The target is an ankyrin repeat protein from Schistosoma, possibly a single domain of it. The binding site lies mostly on helices and combines a hydrophobic patch with several charged residues.

Target sequence: MVITVPSLDDGSGSNSINSTSILPMTQEQKDWLLAIVDCDQPKMTRMLNQHPELAVWKTSINGYTALHYAAKYGDCAAIRLLLGNYHVQVDAQTCEGMTPLHLAAANGNEDVIFLLTSVYKARTDIRDFCGRLPSAYLPKEKEALASECSSLCRCKIVTHNYP

Starting binder, a 122-residue nanobody (VHH): EVQLLESGGGLVQPGGSLRLSCAASGFTFSKSIMSWVRQAPGKGPEWVSGILADQGITYYADSVKGRFTISRDNSKNTLYLQMNSLRAEDTAVYYCAKMKLVRWLRFTLEYRGQGTLVTVSS

Folding the sequences together gives this model.
């Protein structure tokens, strides 16, 4: 008996648990995203042991890896798992040019910022496609522009990535 | 009025053990990244160990890995450093420190205590 996630399943006319019918993800990739969203480190560990390629797999819509989601959610255990055990690229960029450090800064996840910068040596000088450093997203650094940049980045990525 | 009060220092023989404590007040301890820093006589400060606010993730300087263990008790607002297999070069004043994120995504010592002296001598 499979338990269906209501938020993924509630689209009108949705088939069973398929939440992205125009983007054909494998069942393994769907389960991986659920583990990431749930911050379920034991499940992430088991899945990576069987399918280590998931550590670097990027979603097709926004180019996020598990590391990006972990930085966004503040999931330090997942950060340590991915960087410490699977040695993923600490500075991997999304379709919007954002590194995990950008996302940690934008979400105020100080523990993740510490891990990324002090333990895993993330670069602090990479600009996203709005030209912004990760520090530009912190509340104390003229960060009000982050919402405007977010709009511009979305428009730029759509134009650039879907010619 | 942040206060950090270190205790547990003393004289110990090489190979011995000590446990340092740091009582914290004046800030939300459970949401703060905390560290131990030491300063040997005539030398500059040296970072020893740190512990994150969430999930208790710890990290250590290479010079103390495997010998020292940092921990925290958020219900008592207390930071600990268990020091085992002590060596003469561990002789220093040990400071409990609250870390602060500053501009350019750097961390610095926002507050530190008065320190507790650890002397390792035969």
């Amino acid at each position: 008996m499979v338990i269906t996630v209501p938020s993924l399943d509630d689209g009108s006319g949705s088939n069973s648990i398929n939440s992205t019918s125009i983007l054909p993800m494998t069942q393994e990739q769907k389960d991986w995203l659920l583990a990431i969203v749930d911050c379920d480190q034991p499940k992430m560990t088991r899945m990576l042991n069987q399918h280590p390629e998931l550590a670097v797999w990027k979603t097709s819509i926004n180019g996020y890896t598990a590391l990006h989601y972990a930085a966004k959610y503040g999931d330090c255990a997942a950060i340590r798992l991915l960087l410490g055990n699977y040695h993923v690229q600490v500075d991997a960029q999304t379709c919007e040019g954002m590194t995990p450090l950008h996302l940690a800064a934008a979400n105020g996840n100080e523990d993740v910022i510490f891990l990324l910068t002090s333990v895993y040596k993330a670069r602090t000088d990479i600009r996203d496609f709005c030209g912004r450093l990760p520090s530009a997203y912190l509340p104390k650094e003229k960060e009000a522009l982050a919402s405007e940049c977010s709009s511009l980045c979305r428009c730029k990525i759509v134009t650039h990535n879907y010619p | 009025e942040v206060q950090l009060l270190e205790s547990g220092g003393g004289l110990v023989q090489p190979g011995g053990s000590l446990r340092l404590s740091c009582a914290a007040s004046g800030f939300t301890f459970s949401k703060s990244i905390m560290s131990w820093v030491r300063q040997a006589p005539g030398k500059g400060p040296e970072w020893v160990s740190g512990i994150l606010a969430d999930q208790g993730i710890t990290y250590y300087a290479d010079s103390v890995k495997g010998r020292f263990t940092i921990s925290r008790d958020n219900s008592k607002n207390t930071l600990y450093l268990q020091m085992n297999s002590l060596r003469a070069e561990d002789t220093a004043v040990y400071y409990c420190a609250k870390m602060k994120l500053v501009r350019w995504l750097r961390f610095t010592l926002e507050y530190r205590g008065q320190g507790t002296l650890v002397t390792v001598s035969s």

Residues are numbered sequentially along each chain, not by an antibody scheme. Every structure and outcome here was computed, and nothing was measured.

In the starting model, the nanobody's I33 in CDR1 rested on target F114. In CDR2, L52, I57 and Y59 covered the area around target C76, F114, L115 and V119, while A53 and D54 made backbone hydrogen bonds to target D111. In CDR3, L101, L105 and F107 gathered around target I113. Each mutant was compared with the baseline, the best design up to that point.

The binder change L105->I had a negative predicted effect. The leucine had sat among target L101, I113, P134, S135 and L138, and with isoleucine the nanobody could not be placed reliably. Both side chains are hydrophobic and equal in size, which suggests that this pocket is sensitive to where the side chain branches.

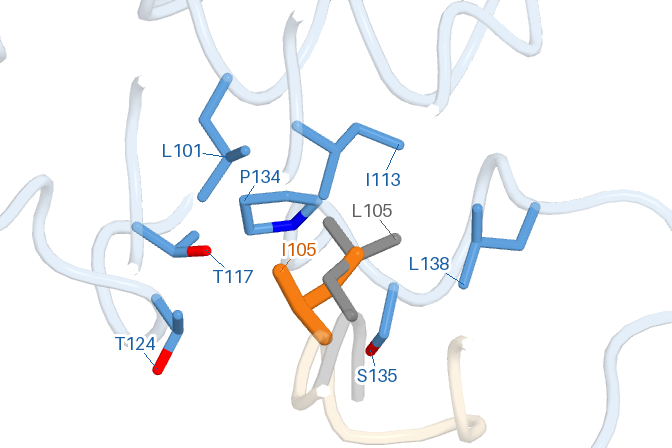
L105->I near target L101, I113, P134 and L138, with the old side chain in gray, the new one in orange and target residues in blue. Here and below, any dashes link polar atoms that lie close in one sampled model; the text follows the consensus of the predictions, so the two can differ.

Pairing I33->H with Y59->M was also predicted to be negative. Both original residues had touched target F114, the tyrosine reaching V119 too, and the mutant had no dependable pose. A polar histidine may suit that patch poorly, or the tyrosine ring may have been missed.

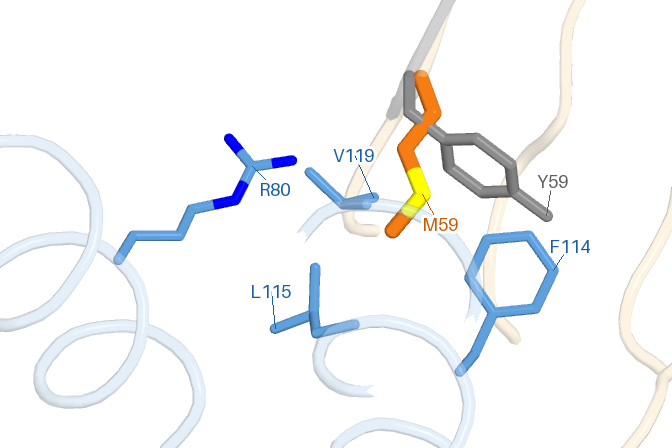
Y59->M with target R80, F114, L115 and V119.

For I33->L with I57->V, the predicted effect was negative. Binder I33 had met target F114, and I57 had lain against target C76, R80 and L115. These conservative changes left the pose uncertain, hinting that shape and reach mattered at one or both positions.

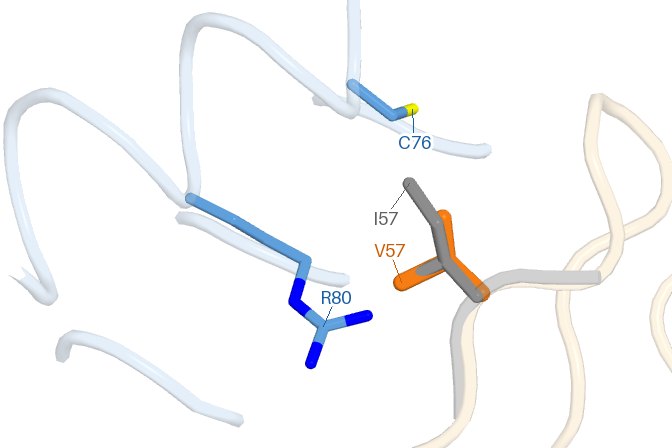
I57->V beside target C76 and R80.

D54->K had a large positive predicted effect and became the baseline. This CDR2 position kept its backbone hydrogen bond to target D111, so the likely benefit was replacing a negative charge with a positive one near an acidic residue. The pose shifted: binder L52 reached target C76, Q55 hydrogen-bonded to that cysteine's backbone, and T58 gained a backbone hydrogen bond to target R80.

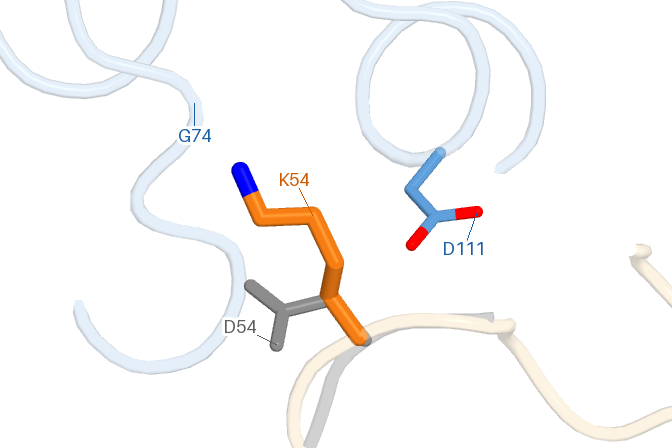
D54->K beside target G74 and D111.

Against this baseline, K54->R with Y59->S came out negative in the prediction. Arginine kept the backbone bond to target D111, but serine touched only target V119, where tyrosine had also reached L115. In the altered pose, binder W47 and M99 met target F114 and binder K100 met target C149, while Q55 lost its bonds to the backbone of target C76 and A77. Since arginine preserves the charge, the missing ring is a plausible cause, though neither change was tested alone.

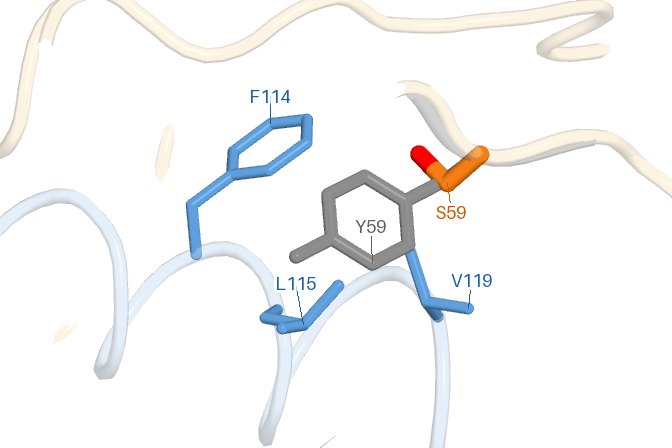
Y59->S with target F114, L115 and V119.

The predicted effect of L52->H with I57->V was strongly negative. Binder L52 had nestled against target C76, D111 and F114, and I57 against target C76, A77 and R80. No trustworthy pose remained, perhaps because making one residue polar and shortening the other undermined CDR2's hydrophobic contact.

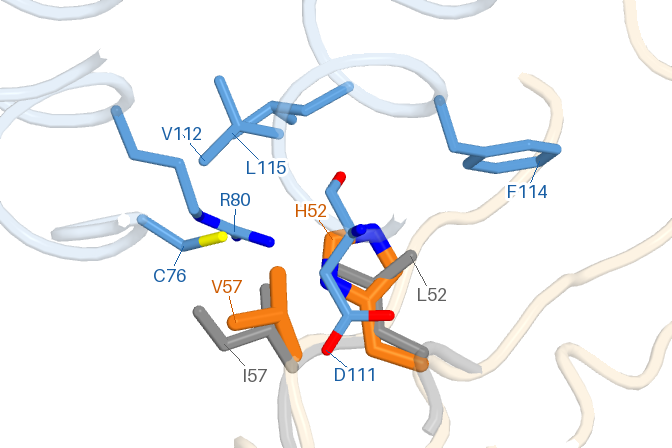
L52->H and I57->V among target C76, R80, D111, F114 and L115.

L52->Y with A53->Y likewise had a large negative predicted effect. The leucine had contacted target C76, D111 and F114, and the alanine had made a backbone bond to D111. The mutant's placement was unreliable, and two bulky rings may have crowded a loop that ran close to the target.

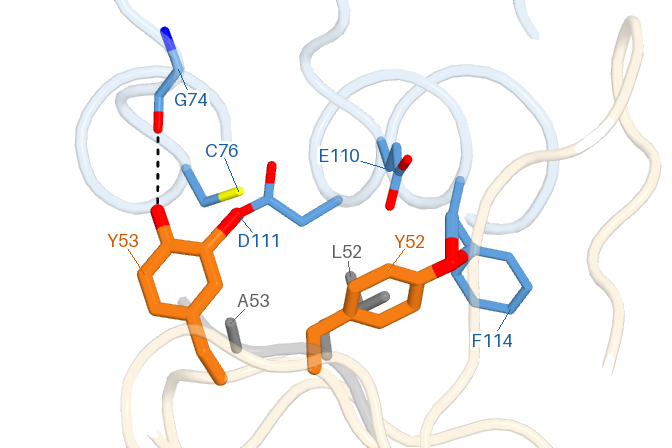
L52->Y and A53->Y with target C76, E110, D111 and F114.

Y59->D alone gave a negative predicted effect. Aspartate kept the contact with target V119 but not L115, and as the nanobody moved, its T58 lost the bond to target R80. A short, charged side chain is probably a poor substitute for a ring beside these hydrophobic residues, a reading consistent with the methionine and serine mutants, which also lacked the ring.

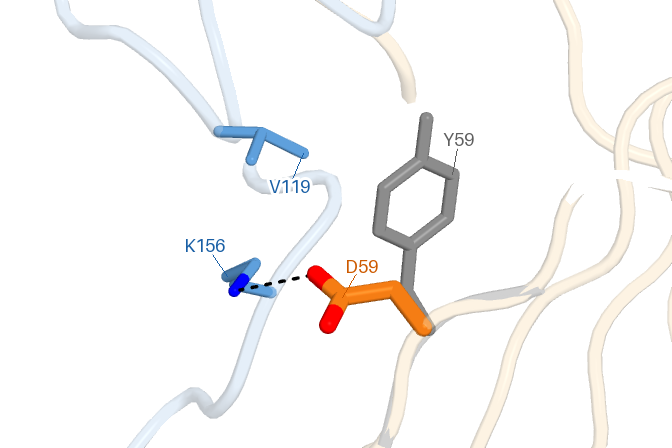
Y59->D with target V119 and K156.

Combining L52->H and F107->A was strongly negative in the prediction. Binder F107 had lain on target I113 and F114, and L52 on target C76, D111 and F114. The model found no convincing arrangement for the mutant, possibly because target F114 lost hydrophobic partners from CDR2 and CDR3 at once.

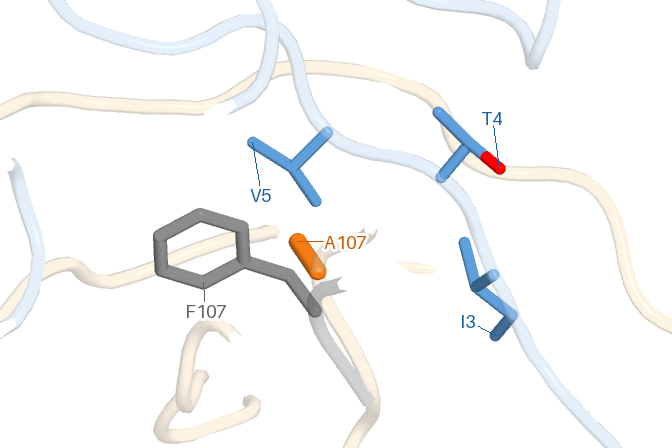
F107->A with target I3, T4 and V5.

K54->P produced a large negative predicted effect. The lysine had made a backbone hydrogen bond to target D111, and with proline the pose became uncertain. Proline removes the positive charge, lacks a backbone NH and restricts loop shape, any of which could be responsible.

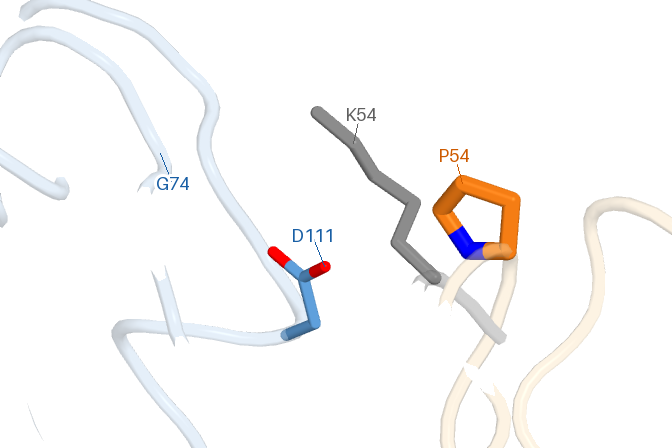
K54->P beside target G74 and D111.

With M99->L and W104->D, both in CDR3, the predicted effect was positive, and the pair joined the baseline. The methionine had made no consistent contact, whereas leucine reached target F114. The tryptophan had only grazed target T124, L133 and S135, and aspartate grazed T124 alone. The pose also adjusted, giving binder L105 a backbone hydrogen bond to target T117. Fuller burial of F114 may have helped, as may removing a large, little-used ring, but the contributions cannot be separated.

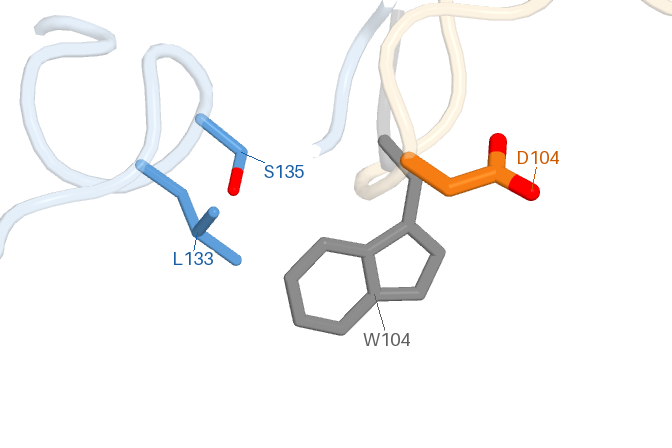
W104->D near target L133 and S135.

R106->S was predicted to be roughly neutral and was not kept. The arginine had no stable partner, and serine only brushed target K156, while a shift brought binder R103 against target L138. Position 106 seemed to contribute little, despite lying between two interface residues.

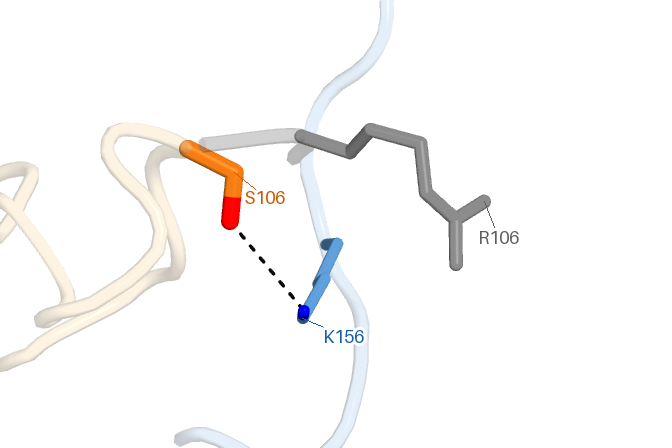
R106->S near target K156.

V102->L together with L109->I had a positive predicted effect, and both were carried forward. Neither CDR3 position held a lasting contact with the target before or after, and binder Q55 lost a hydrogen bond to target D75. The contacts do not explain the gain.

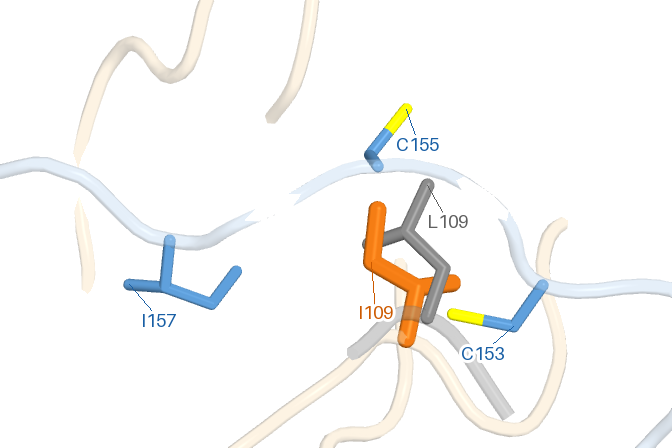
L109->I with target C153, C155 and I157.

For L52->F with R106->N, the predicted effect was strongly negative. Phenylalanine met the same target residues as leucine had (C76, D111, F114 and L115), and asparagine gave up the arginine's faint contact with target T117. The pose moved, bringing binder R103 onto target L138, but I33 lost target F114 and L105 lost its bond to target T117. Given that serine was tolerated at 106, the larger ring at 52 is the likelier cause, although it was not isolated.

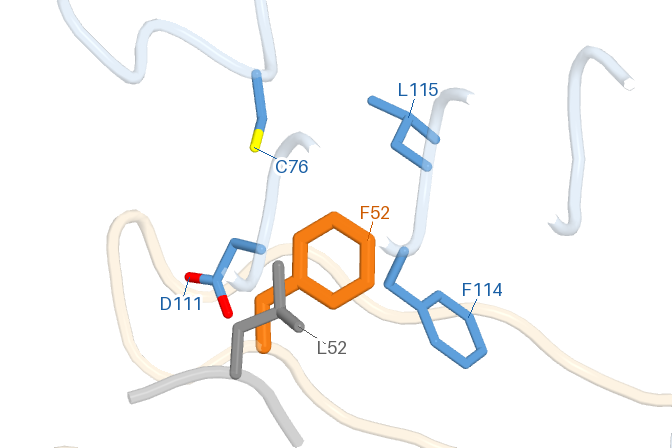
L52->F among target C76, D111, F114 and L115.

The mutant carrying K54->L and L101->F showed a negative predicted effect. Leucine at 54 kept the backbone bond to target D111 but lacked the charge. Binder L101 had touched target E110 and I113, and phenylalanine there kept E110 while trading I113 for L138. Either the lost charge or the redirected side chain could account for the result.

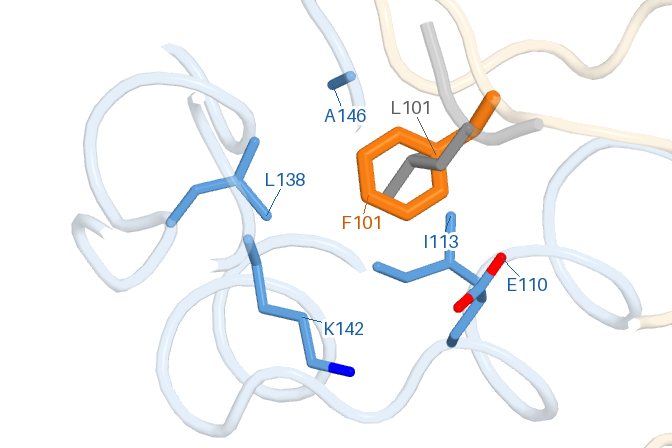
Binder L101->F with target E110, I113 and L138.

The best design overall carried D54->K, M99->L, V102->L, W104->D and L109->I. It ranked far above the start in the predictions, and its interface was modelled with confidence.

Final sequence: EVQLLESGGGLVQPGGSLRLSCAASGFTFSKSIMSWVRQAPGKGPEWVSGILAKQGITYYADSVKGRFTISRDNSKNTLYLQMNSLRAEDTAVYYCAKLKLLRDLRFTIEYRGQGTLVTVSS

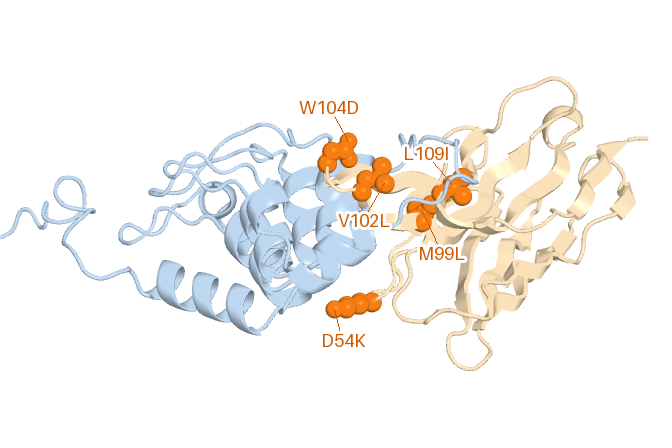
The whole final complex, with the target in pale blue, the binder in pale orange and the side chains that differ from the start as orange spheres.

Against this target, the predictions favor well-fitted hydrophobic side chains around target I113 and F114, supplied by binder I33, L52, L99, L101 and F107. They favor leucine over isoleucine at binder 105, in the pocket by target P134 and L138, along with isoleucine at 57 against target C76 and tyrosine at 59 against target V119. CDR2 provides most of the polar anchoring, with hydrogen bonds from positions 53 and 54 to target D111, from Q55 to the backbone of target C76 and A77, and from T58 to target R80. Lysine at 54, beside the acidic D111, was the clearest single predicted gain.

The predictions argue against aspartate or proline at binder 54 and aspartate at 59. On the evidence of paired changes only, they also disfavor histidine or larger aromatic rings at 52, added bulk at 53 and removal of the ring at 107.